# Mutating an antibody Fv against a bacterial ferredoxin

The target is a bacterial ferredoxin, a small electron-carrying protein. Its site is a patch of strands and loops that mixes hydrophobic and charged side chains.

Target sequence: MAIDKVWRDDDINTCVACKICQSFAPRVFKVFDKMIVMPGVDYDKYENEIREAVESCPTGIIKIEHK

Starting antibody Fv: VH: EVQLLESGGGLVQPGGSLRLSCAASGFTFGKHIMSWVRQAPGKGLEWVSAISSSLGGTYYADSVKGRFTISRDNSKNTLYLQMNSLRDEDTAVYYCAKLTYYKNTILISDWGQGTLVTVSS VL: DIQMTQSPSSLSASVGDRVTITCQASQDIQLWANWYQQRPGKAPKLLIFEARRLHTGVPSRFSGSGSGTDFTFTISSLQPEDIATYYCQQLYDLQITFGQGTKLEIK

This is the structural model for those sequences.
Amino acid sequence: MAIDKVWRDDDINTCVACKICQSFAPRVFKVFDKMIVMPGVDYDKYENEIREAVESCPTGIIKIEHK
Amino acid sequence: EVQLLESGGGLVQPGGSLRLSCAASGFTFGKHIMSWVRQAPGKGLEWVSAISSSLGGTYYADSVKGRFTISRDNSKNTLYLQMNSLRDEDTAVYYCAKLTYYKNTILISDWGQGTLVTVSS
Amino acid sequence: DIQMTQSPSSLSASVGDRVTITCQASQDIQLWANWYQQRPGKAPKLLIFEARRLHTGVPSRFSGSGSGTDFTFTISSLQPEDIATYYCQQLYDLQITFGQGTKLEIK
Repeated sequence: MAIDKVWRDDDINTCVACKICQSFAPRVFKVFDKMIVMPGVDYDKYENEIREAVESCPTGIIKIEHK
Repeated sequence: EVQLLESGGGLVQPGGSLRLSCAASGFTFGKHIMSWVRQAPGKGLEWVSAISSSLGGTYYADSVKGRFTISRDNSKNTLYLQMNSLRDEDTAVYYCAKLTYYKNTILISDWGQGTLVTVSS
Repeated sequence: DIQMTQSPSSLSASVGDRVTITCQASQDIQLWANWYQQRPGKAPKLLIFEARRLHTGVPSRFSGSGSGTDFTFTISSLQPEDIATYYCQQLYDLQITFGQGTKLEIK
């Protein structure tokens, strides 16, 4: 399943800056005081890493949308 | 209006110490990453240090690591830079800088006017 | 540390000229390059962020392009008030680095 969109859903919960998502997919997620989804990324190249990040996010704020 | 007002600069001998302050207003200080950037006379910009708003910690350029300490007091909306073991090459204008999250990026949105530190025998 | 190598170090041009400044990062920083203007005696000011995006209130004659390691800053038609030093900067991590600057003068 190809990934079309990735975003942080701030309505669900607040990012706790744990950096777990960055460790799985450093080309997609950047964490300073909170996670940012990197612009201009071909998410299909990092599908497995993004899925690991979604599953491992302790606050469940990472969302994806398939094509 | 965002304002960043640096103070505490002055003349100091090599090996001495200074503490810089940056008084911030016009934004929610505690929610922003803050930074110090310096510029030696006639030279380019050199990043010095940054401090996270909460969980991310402190960061230093290699040239100042172990000698400078960045800190903040969110109750006073004030950023600090403790500079120890000062060297001639630390002579510069020191700018306070505010980082802002904007869409999917982070940027330096505002700069103070700077305070001059002169390290001279 | 990520090094930003800026070129040229200085540049002299006439009003109305197209001006191009380049910056090369020592590693792939995706779109995380910014450009600043510093007029003589003033604090720096953000012009371009995310390699290509104009900051609010910045005249449209300024533009940026590039990604990865190679970035370009352009002034399409130089104006007298554009006398300044221009800096590229990476913010890929909080070990921020600037290019050495390009001093722009009017002929």

Numbering is sequential along each chain. Antibody residues are marked VH or VL, and unmarked residues belong to the target. Initially, VH gathers around D33, VL reaches R27, K30, M38 and P39, and both touch F32.

Every structure and outcome described here comes from computational prediction, not measurement. Each variant is compared with the parent, the best design up to that point.

## VL I96W

What happens when VL I96, in CDR-L3, becomes tryptophan? The variant ranks lower and is dropped.

The isoleucine has no steady target contact, whereas the tryptophan packs against F32, and VL D93 gains a salt bridge to K30. These gains do not explain the decline, though the bulky ring may strain its surroundings.

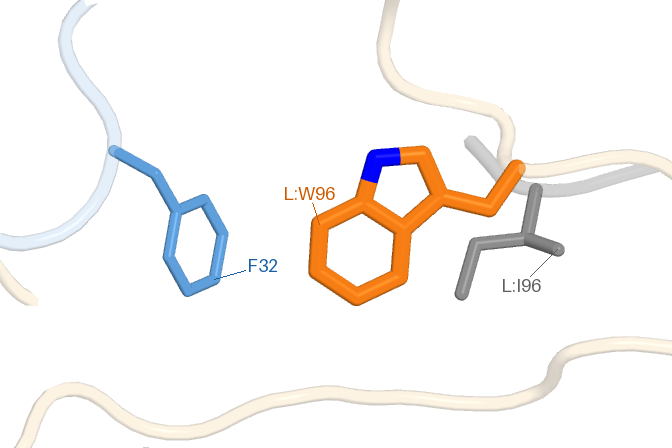
VL I96W is shown beside F32, with the old side chain gray, the new one orange and the target blue. In every panel, a dashed line is a polar contact in that particular model; the text counts only contacts that most of the models share.

## VH S52T, VL Q30T and VL I96W

How does that tryptophan fare alongside two threonines? Predicted binding is again weaker.

VH T52 packs on D33, which serine only grazes. VL T30 trades glutamine's contacts with R27 for a hydrogen bond to the P39 backbone. The tryptophan's F32 contact and the K30 salt bridge recur, and VH Y59 bonds to K19, but VL L94 loses F32. Having ranked lower alone, VL I96W is the likeliest cause.

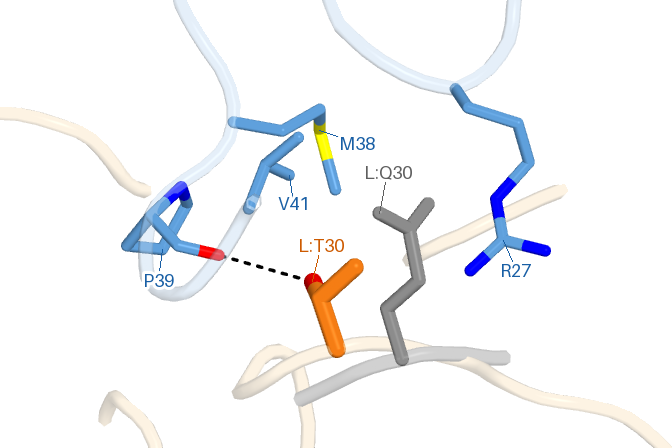
VL Q30T is shown with R27, M38, P39 and V41.

## VH L55Q, VL Q30D and VL E50D

What do a glutamine and two aspartates do? The predicted effect is negative.

No reliable pose emerges, so new contacts are unknown. In the parent, VH L55 packs on V16 and A17, VL Q30 bonds to the R27 backbone, and VL E50 lies against P39. More polar or shorter replacements may serve these spots poorly.

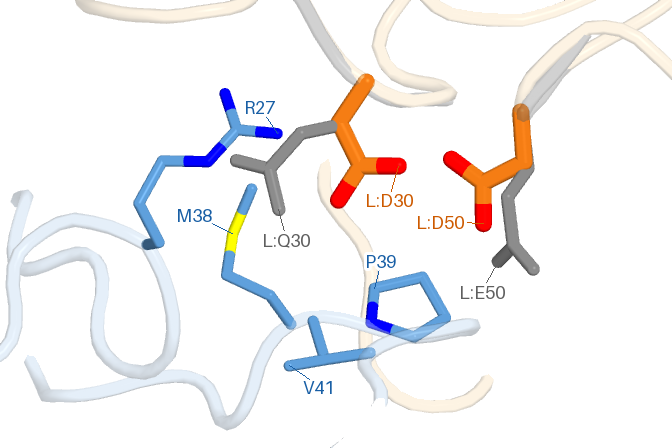
VL Q30D and VL E50D are laid onto the parent's pose near R27, M38, P39 and V41.

## VH Y101E, VH T105S and VL H55Y

What follows from two CDR-H3 mutations and one in CDR-L2? The modelled interaction gets stronger, and this variant becomes the parent.

VH Y101 packs on D33, K34 and I36 and bonds to the backbone of the first two. Glutamate keeps only I36 but forms a salt bridge with R8, while VL Y92 loses its hydrogen bond to K30. VH residue 105 skims I36 either way, and VL residue 55 makes no steady contact. The charge pair is a plausible source of the gain, though no mutation is isolated.

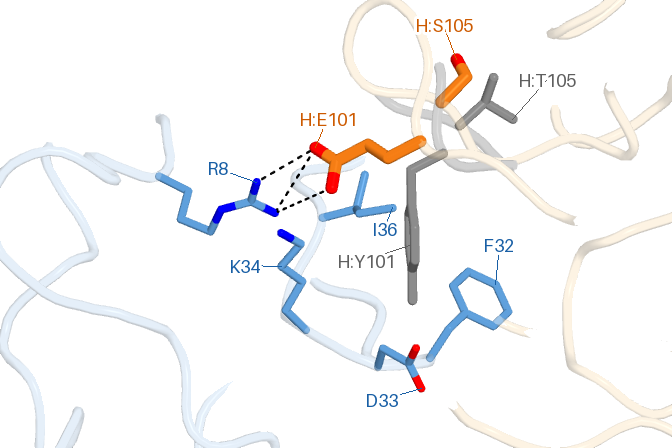
VH Y101E and VH T105S are shown with R8, F32, D33, K34 and I36.

## VH T100S, VH E101Y and VL Q30G

What if the tyrosine returns, with two smaller residues elsewhere? This combination ranks lower.

VH Y101 recovers its old contacts and touches F32, but the R8 salt bridge disappears and VH I33 loses F32. Glycine at VL 30 gives up R27 and M38, while VH residue 100 stays out of contact. Either the missing charge or the missing glutamine could be responsible.

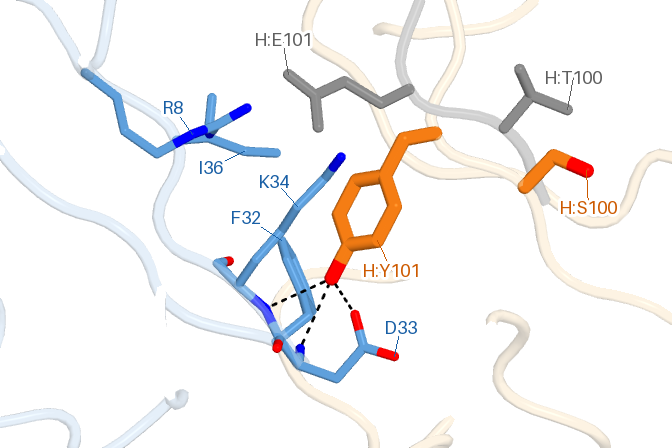
VH E101Y and VH T100S are shown with R8, F32, D33, K34 and I36.

## VH N104V, VH I106W and VL L91I

How do three hydrophobic replacements perform? They weaken predicted binding.

VH W106 adds K34 to isoleucine's contacts with F32 and I36, VL I91 engages F32 more than leucine does, and VH E101 pairs with K34. However, valine's side chain cannot make VH N104's hydrogen bond to the V37 backbone, and VL Y92 leaves K30. Those losses, or crowding by tryptophan, may outweigh the gains.

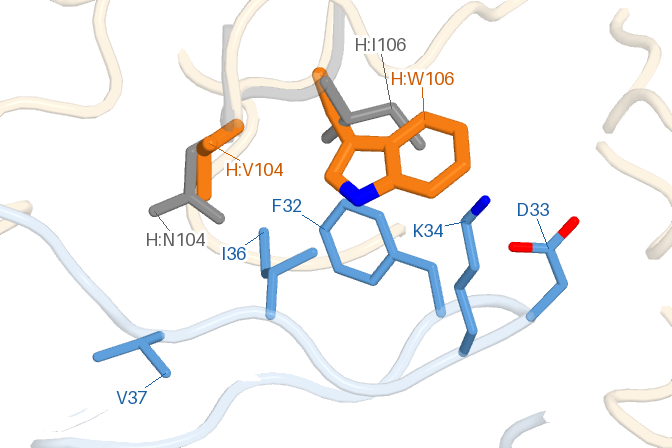
VH I106W and VH N104V are shown with F32, D33, K34, I36 and V37.

## VL D28E, VL L31W and VL E50K

What comes of two larger side chains and a charge reversal? The predicted effect is strongly negative.

The complex cannot be modelled with confidence. In the parent, VL D28 pairs with R27, and VL L31 and VL E50 both rest on P39. Changing bulk and charge together around that proline may spoil the fit, and a longer acid could misalign the salt bridge.

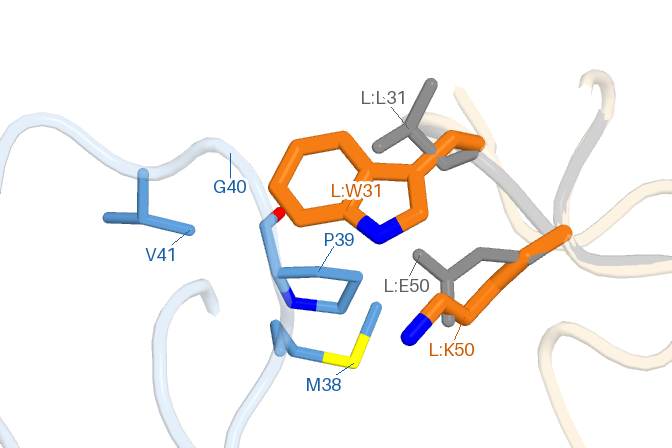
VL L31W and VL E50K are laid onto the parent's pose near M38, P39, G40 and V41.

## VL W32T

What happens when CDR-L1's tryptophan shrinks to threonine? Predicted binding is stronger, and the mutation is carried forward.

The tryptophan packs on F32, I36 and M38, whereas threonine merely brushes M38. Meanwhile, VL L91 settles against F32. Since this is a lone mutation, the gain belongs to it. The large, rigid ring may keep neighboring residues from seating well despite its own contacts.

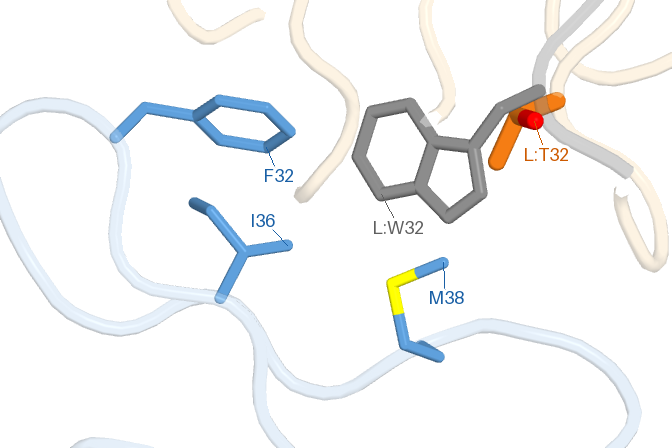
VL W32T is shown with F32, I36 and M38.

## VH S53N, VH N104D and VL D93Y

How does the new parent take these three mutations? The modelled interaction gets weaker.

VH S53, in CDR-H2, hydrogen-bonds to D33 through both backbone and side chain, while asparagine only packs there. VH residue 104 and VL residue 93 remain marginal contacts, and VL L91 loses F32. A small hydroxyl suits a carboxylate partner, so losing the serine is a reasonable suspect.

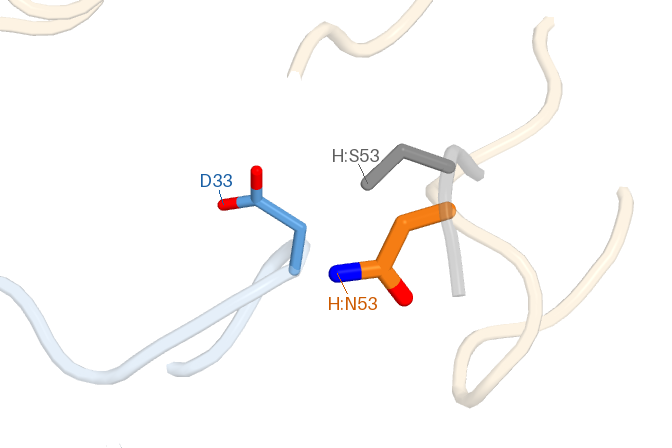
VH S53N is shown beside D33.

## VH N104D

What does this aspartate do alone? The ranking hardly moves, so the parent stays.

Both side chains just graze I36 and V37, and VH L55 picks up V16. The tolerated charge suggests that the previous decline comes from VH S53N or VL D93Y.

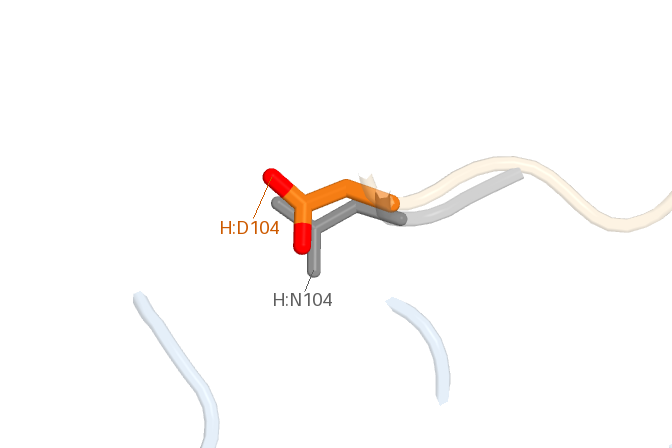
VH N104D is shown with no target residue close enough to draw.

## VH I33M and VL T32M

What is the effect of a methionine in each chain's first CDR? It is predicted to be positive, and both join the parent.

VH M33 keeps isoleucine's contact with D33 and extends to F32. VL M32 packs on M38 and P39, where threonine scarcely reaches, although VH I106 loses I36. Flexible, unbranched methionine may fill these spaces without tryptophan's bulk. The credit cannot be divided between the two.

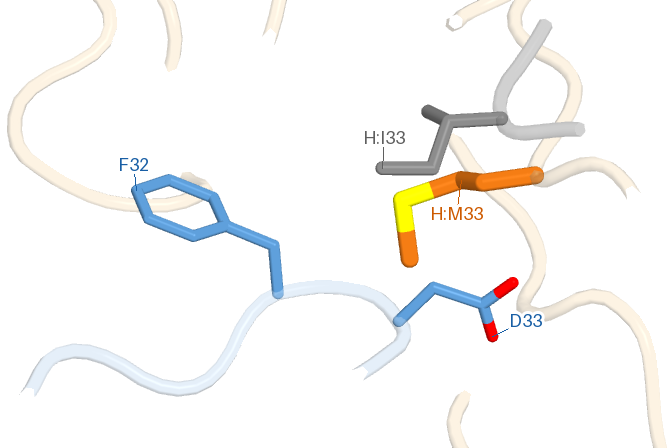
VH I33M is shown with F32 and D33.

## VL L94I

Does the branching of this CDR-L3 side chain matter? Predicted binding is about the same, and leucine stays.

Either isomer packs on F32, so aliphatic contact seems sufficient here. Added contacts from VH L55 to V16 and VH Y59 to K19 bring no clear benefit.

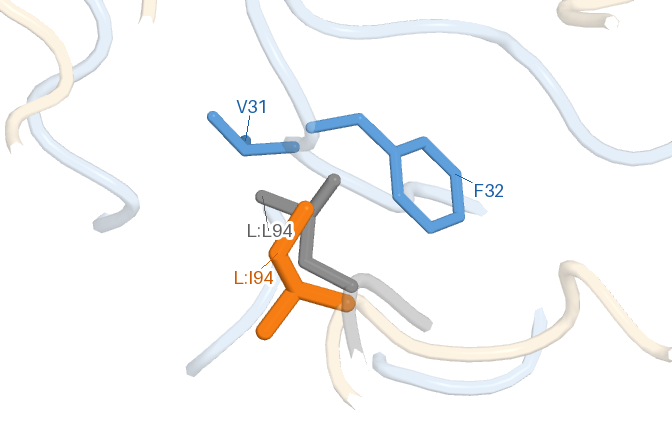
VL L94I is shown with V31 and F32.

## VL Q30T

How does this threonine fare by itself? It ranks level with the parent and is not kept.

Glutamine packs on R27 and bonds to its backbone. Threonine instead bonds to the P39 backbone and packs on V41, while VL Y92 takes up a hydrogen bond to R27. The exchange appears even.

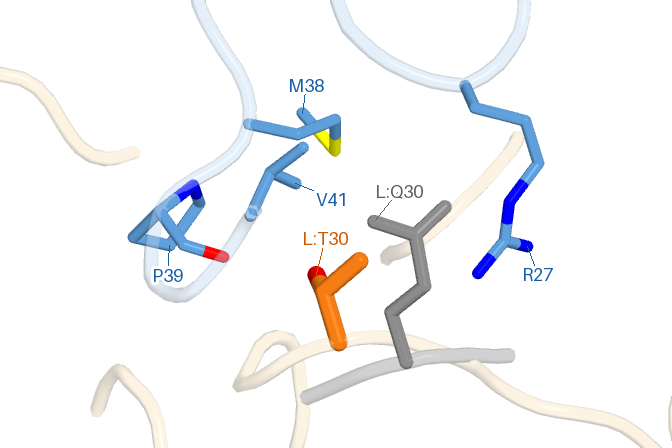
VL Q30T is shown with R27, M38, P39 and V41.

## VH G30S, VH L107Y and VL Q30T

What if two VH mutations accompany it? The predicted effect is neutral.

Neither VH position contacts the target steadily, before or after. VL T30 leaves R27 for V41, and VH L55 gains V16. VH E101 loses R8 and bonds to the D33 backbone, close to a like charge. The R8 salt bridge therefore seems replaceable.

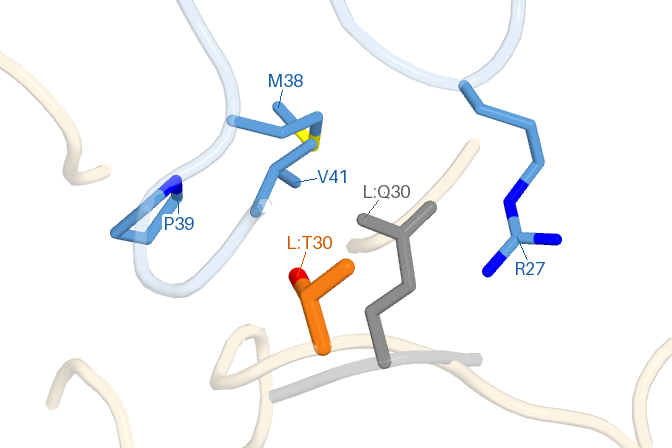
VL Q30T is shown near R27, M38, P39 and V41.

## VH S52T and VL L94I

What do two conservative mutations do together? The modelled interaction is essentially unchanged.

VH T52 turns serine's glancing contact with D33 into packing, and VL I94 holds F32 as leucine does. New hydrogen bonds, from VH Y59 to the F32 backbone and VL Q30 to R27, yield no evident advantage.

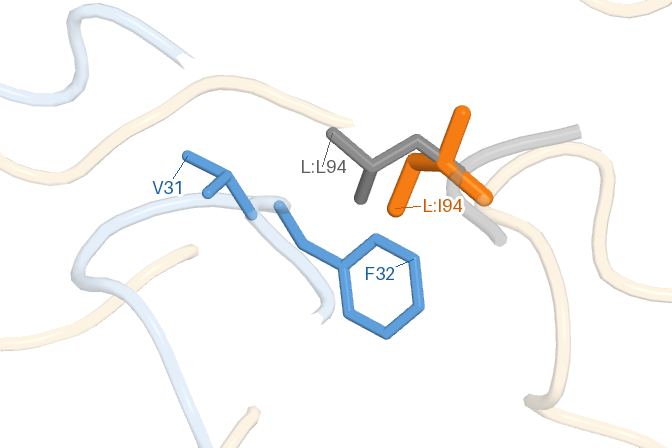
VL L94I is shown beside V31 and F32.

## VH S52D, VH S53R and VL D28K

How does the interface respond to three altered charges? Predicted binding is much weaker.

No trustworthy pose is found. Judging from the parent, VL K28 would face R27 with a like charge, ending the salt bridge, and VH D52 would sit near acidic D33. Arginine could pair with D33 but may be too long for serine's place. Any of these might contribute.

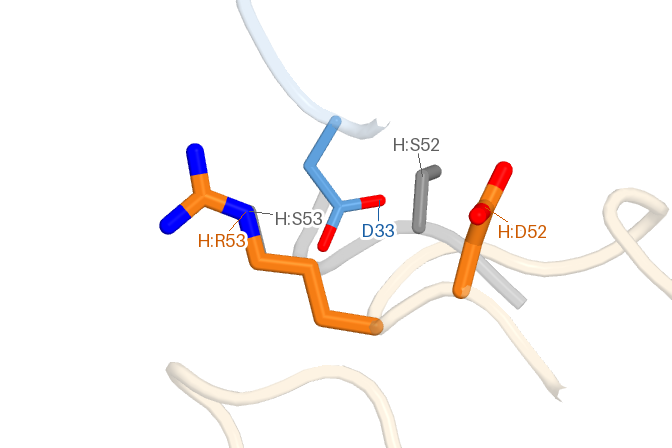
VH S53R and VH S52D are laid onto the parent's pose beside D33.

## VH N104D, VH I108F and VL Q30T

What happens when a phenylalanine joins two familiar mutations? The variant ranks about the same, and the parent stays.

VH residue 108 makes no steady contact, and VH D104 remains peripheral. VL T30 again swaps R27 for P39 and V41. VH E101 shifts from R8 toward like-charged D33, VL L91 loses F32, and VH L55 gains V16, with no apparent net effect.

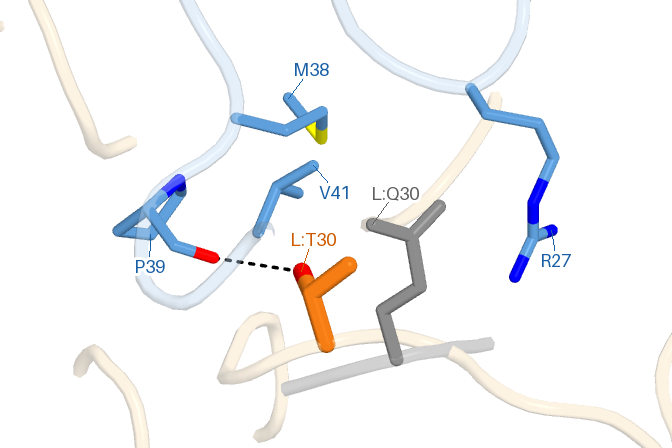
VL Q30T is shown among R27, M38, P39 and V41.

## VH Y59D and VL L31I

What results from an aspartate in CDR-H2 and an isoleucine in CDR-L1? The pair ranks lower.

Aspartate loses tyrosine's light contacts with K19 and F32. VL I31 packs on P39 as leucine does, and VH I106 regains I36. These small shifts leave the decline largely unexplained.

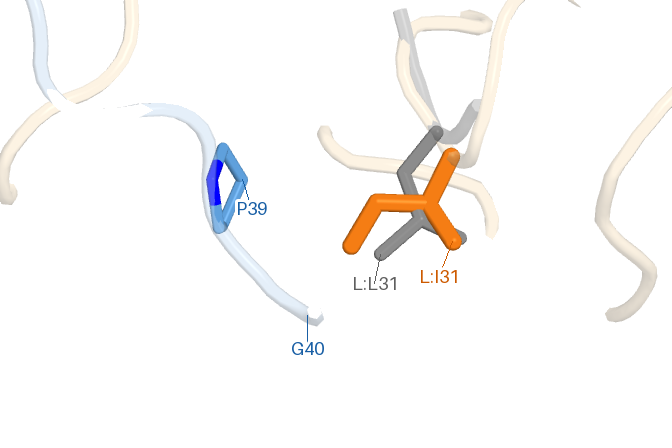
VL L31I is shown with P39 and G40.

## The resulting design

The best design is the variant that introduces the two methionines. It carries VH I33M, VH Y101E, VH T105S, VL W32M and VL H55Y. It ranks far higher than the start, with a moderately confident predicted interface.

Final sequence: VH: EVQLLESGGGLVQPGGSLRLSCAASGFTFGKHMMSWVRQAPGKGLEWVSAISSSLGGTYYADSVKGRFTISRDNSKNTLYLQMNSLRDEDTAVYYCAKLTEYKNSILISDWGQGTLVTVSS VL: DIQMTQSPSSLSASVGDRVTITCQASQDIQLMANWYQQRPGKAPKLLIFEARRLYTGVPSRFSGSGSGTDFTFTISSLQPEDIATYYCQQLYDLQITFGQGTKLEIK

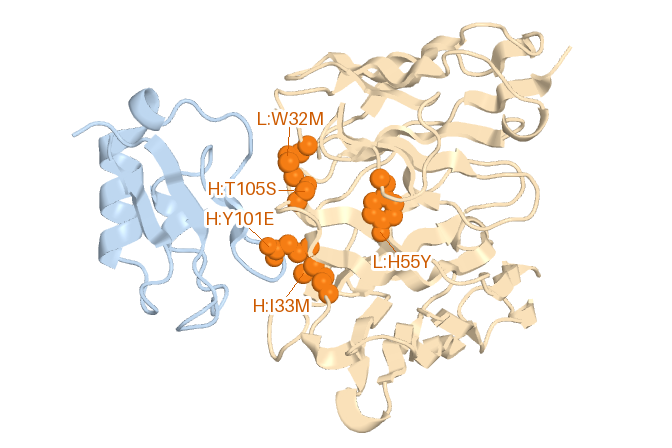
The final complex is shown with the target pale blue, the binder pale orange and the changed side chains as orange spheres.

## What the predictions favor against this ferredoxin

The predictions favor medium-sized aliphatic side chains around F32, supplied by VH M33, VH I106, VL L91 and VL L94, where isoleucine also serves. M38 and P39 are covered by VL M32, VL L31, VL Y92 and VL E50. At VL 32, threonine ranks higher than tryptophan, and methionine ranks higher still when paired with VH I33M.

Around this hydrophobic center, the preferred designs keep a small hydrogen-bond donor, VH S53, on D33 and an acid, VL D28, opposite R27. VH E101 pairs with R8, although that bridge appears dispensable. VL 30 accepts glutamine or threonine, both able to reach the target backbone.

The main things to avoid are extra bulk near F32, especially tryptophan at VL 96, and like charges facing R27 or beside D33 in CDR-H2, though the evidence on charge comes from combined mutations. Added contacts alone do not reliably strengthen predicted binding.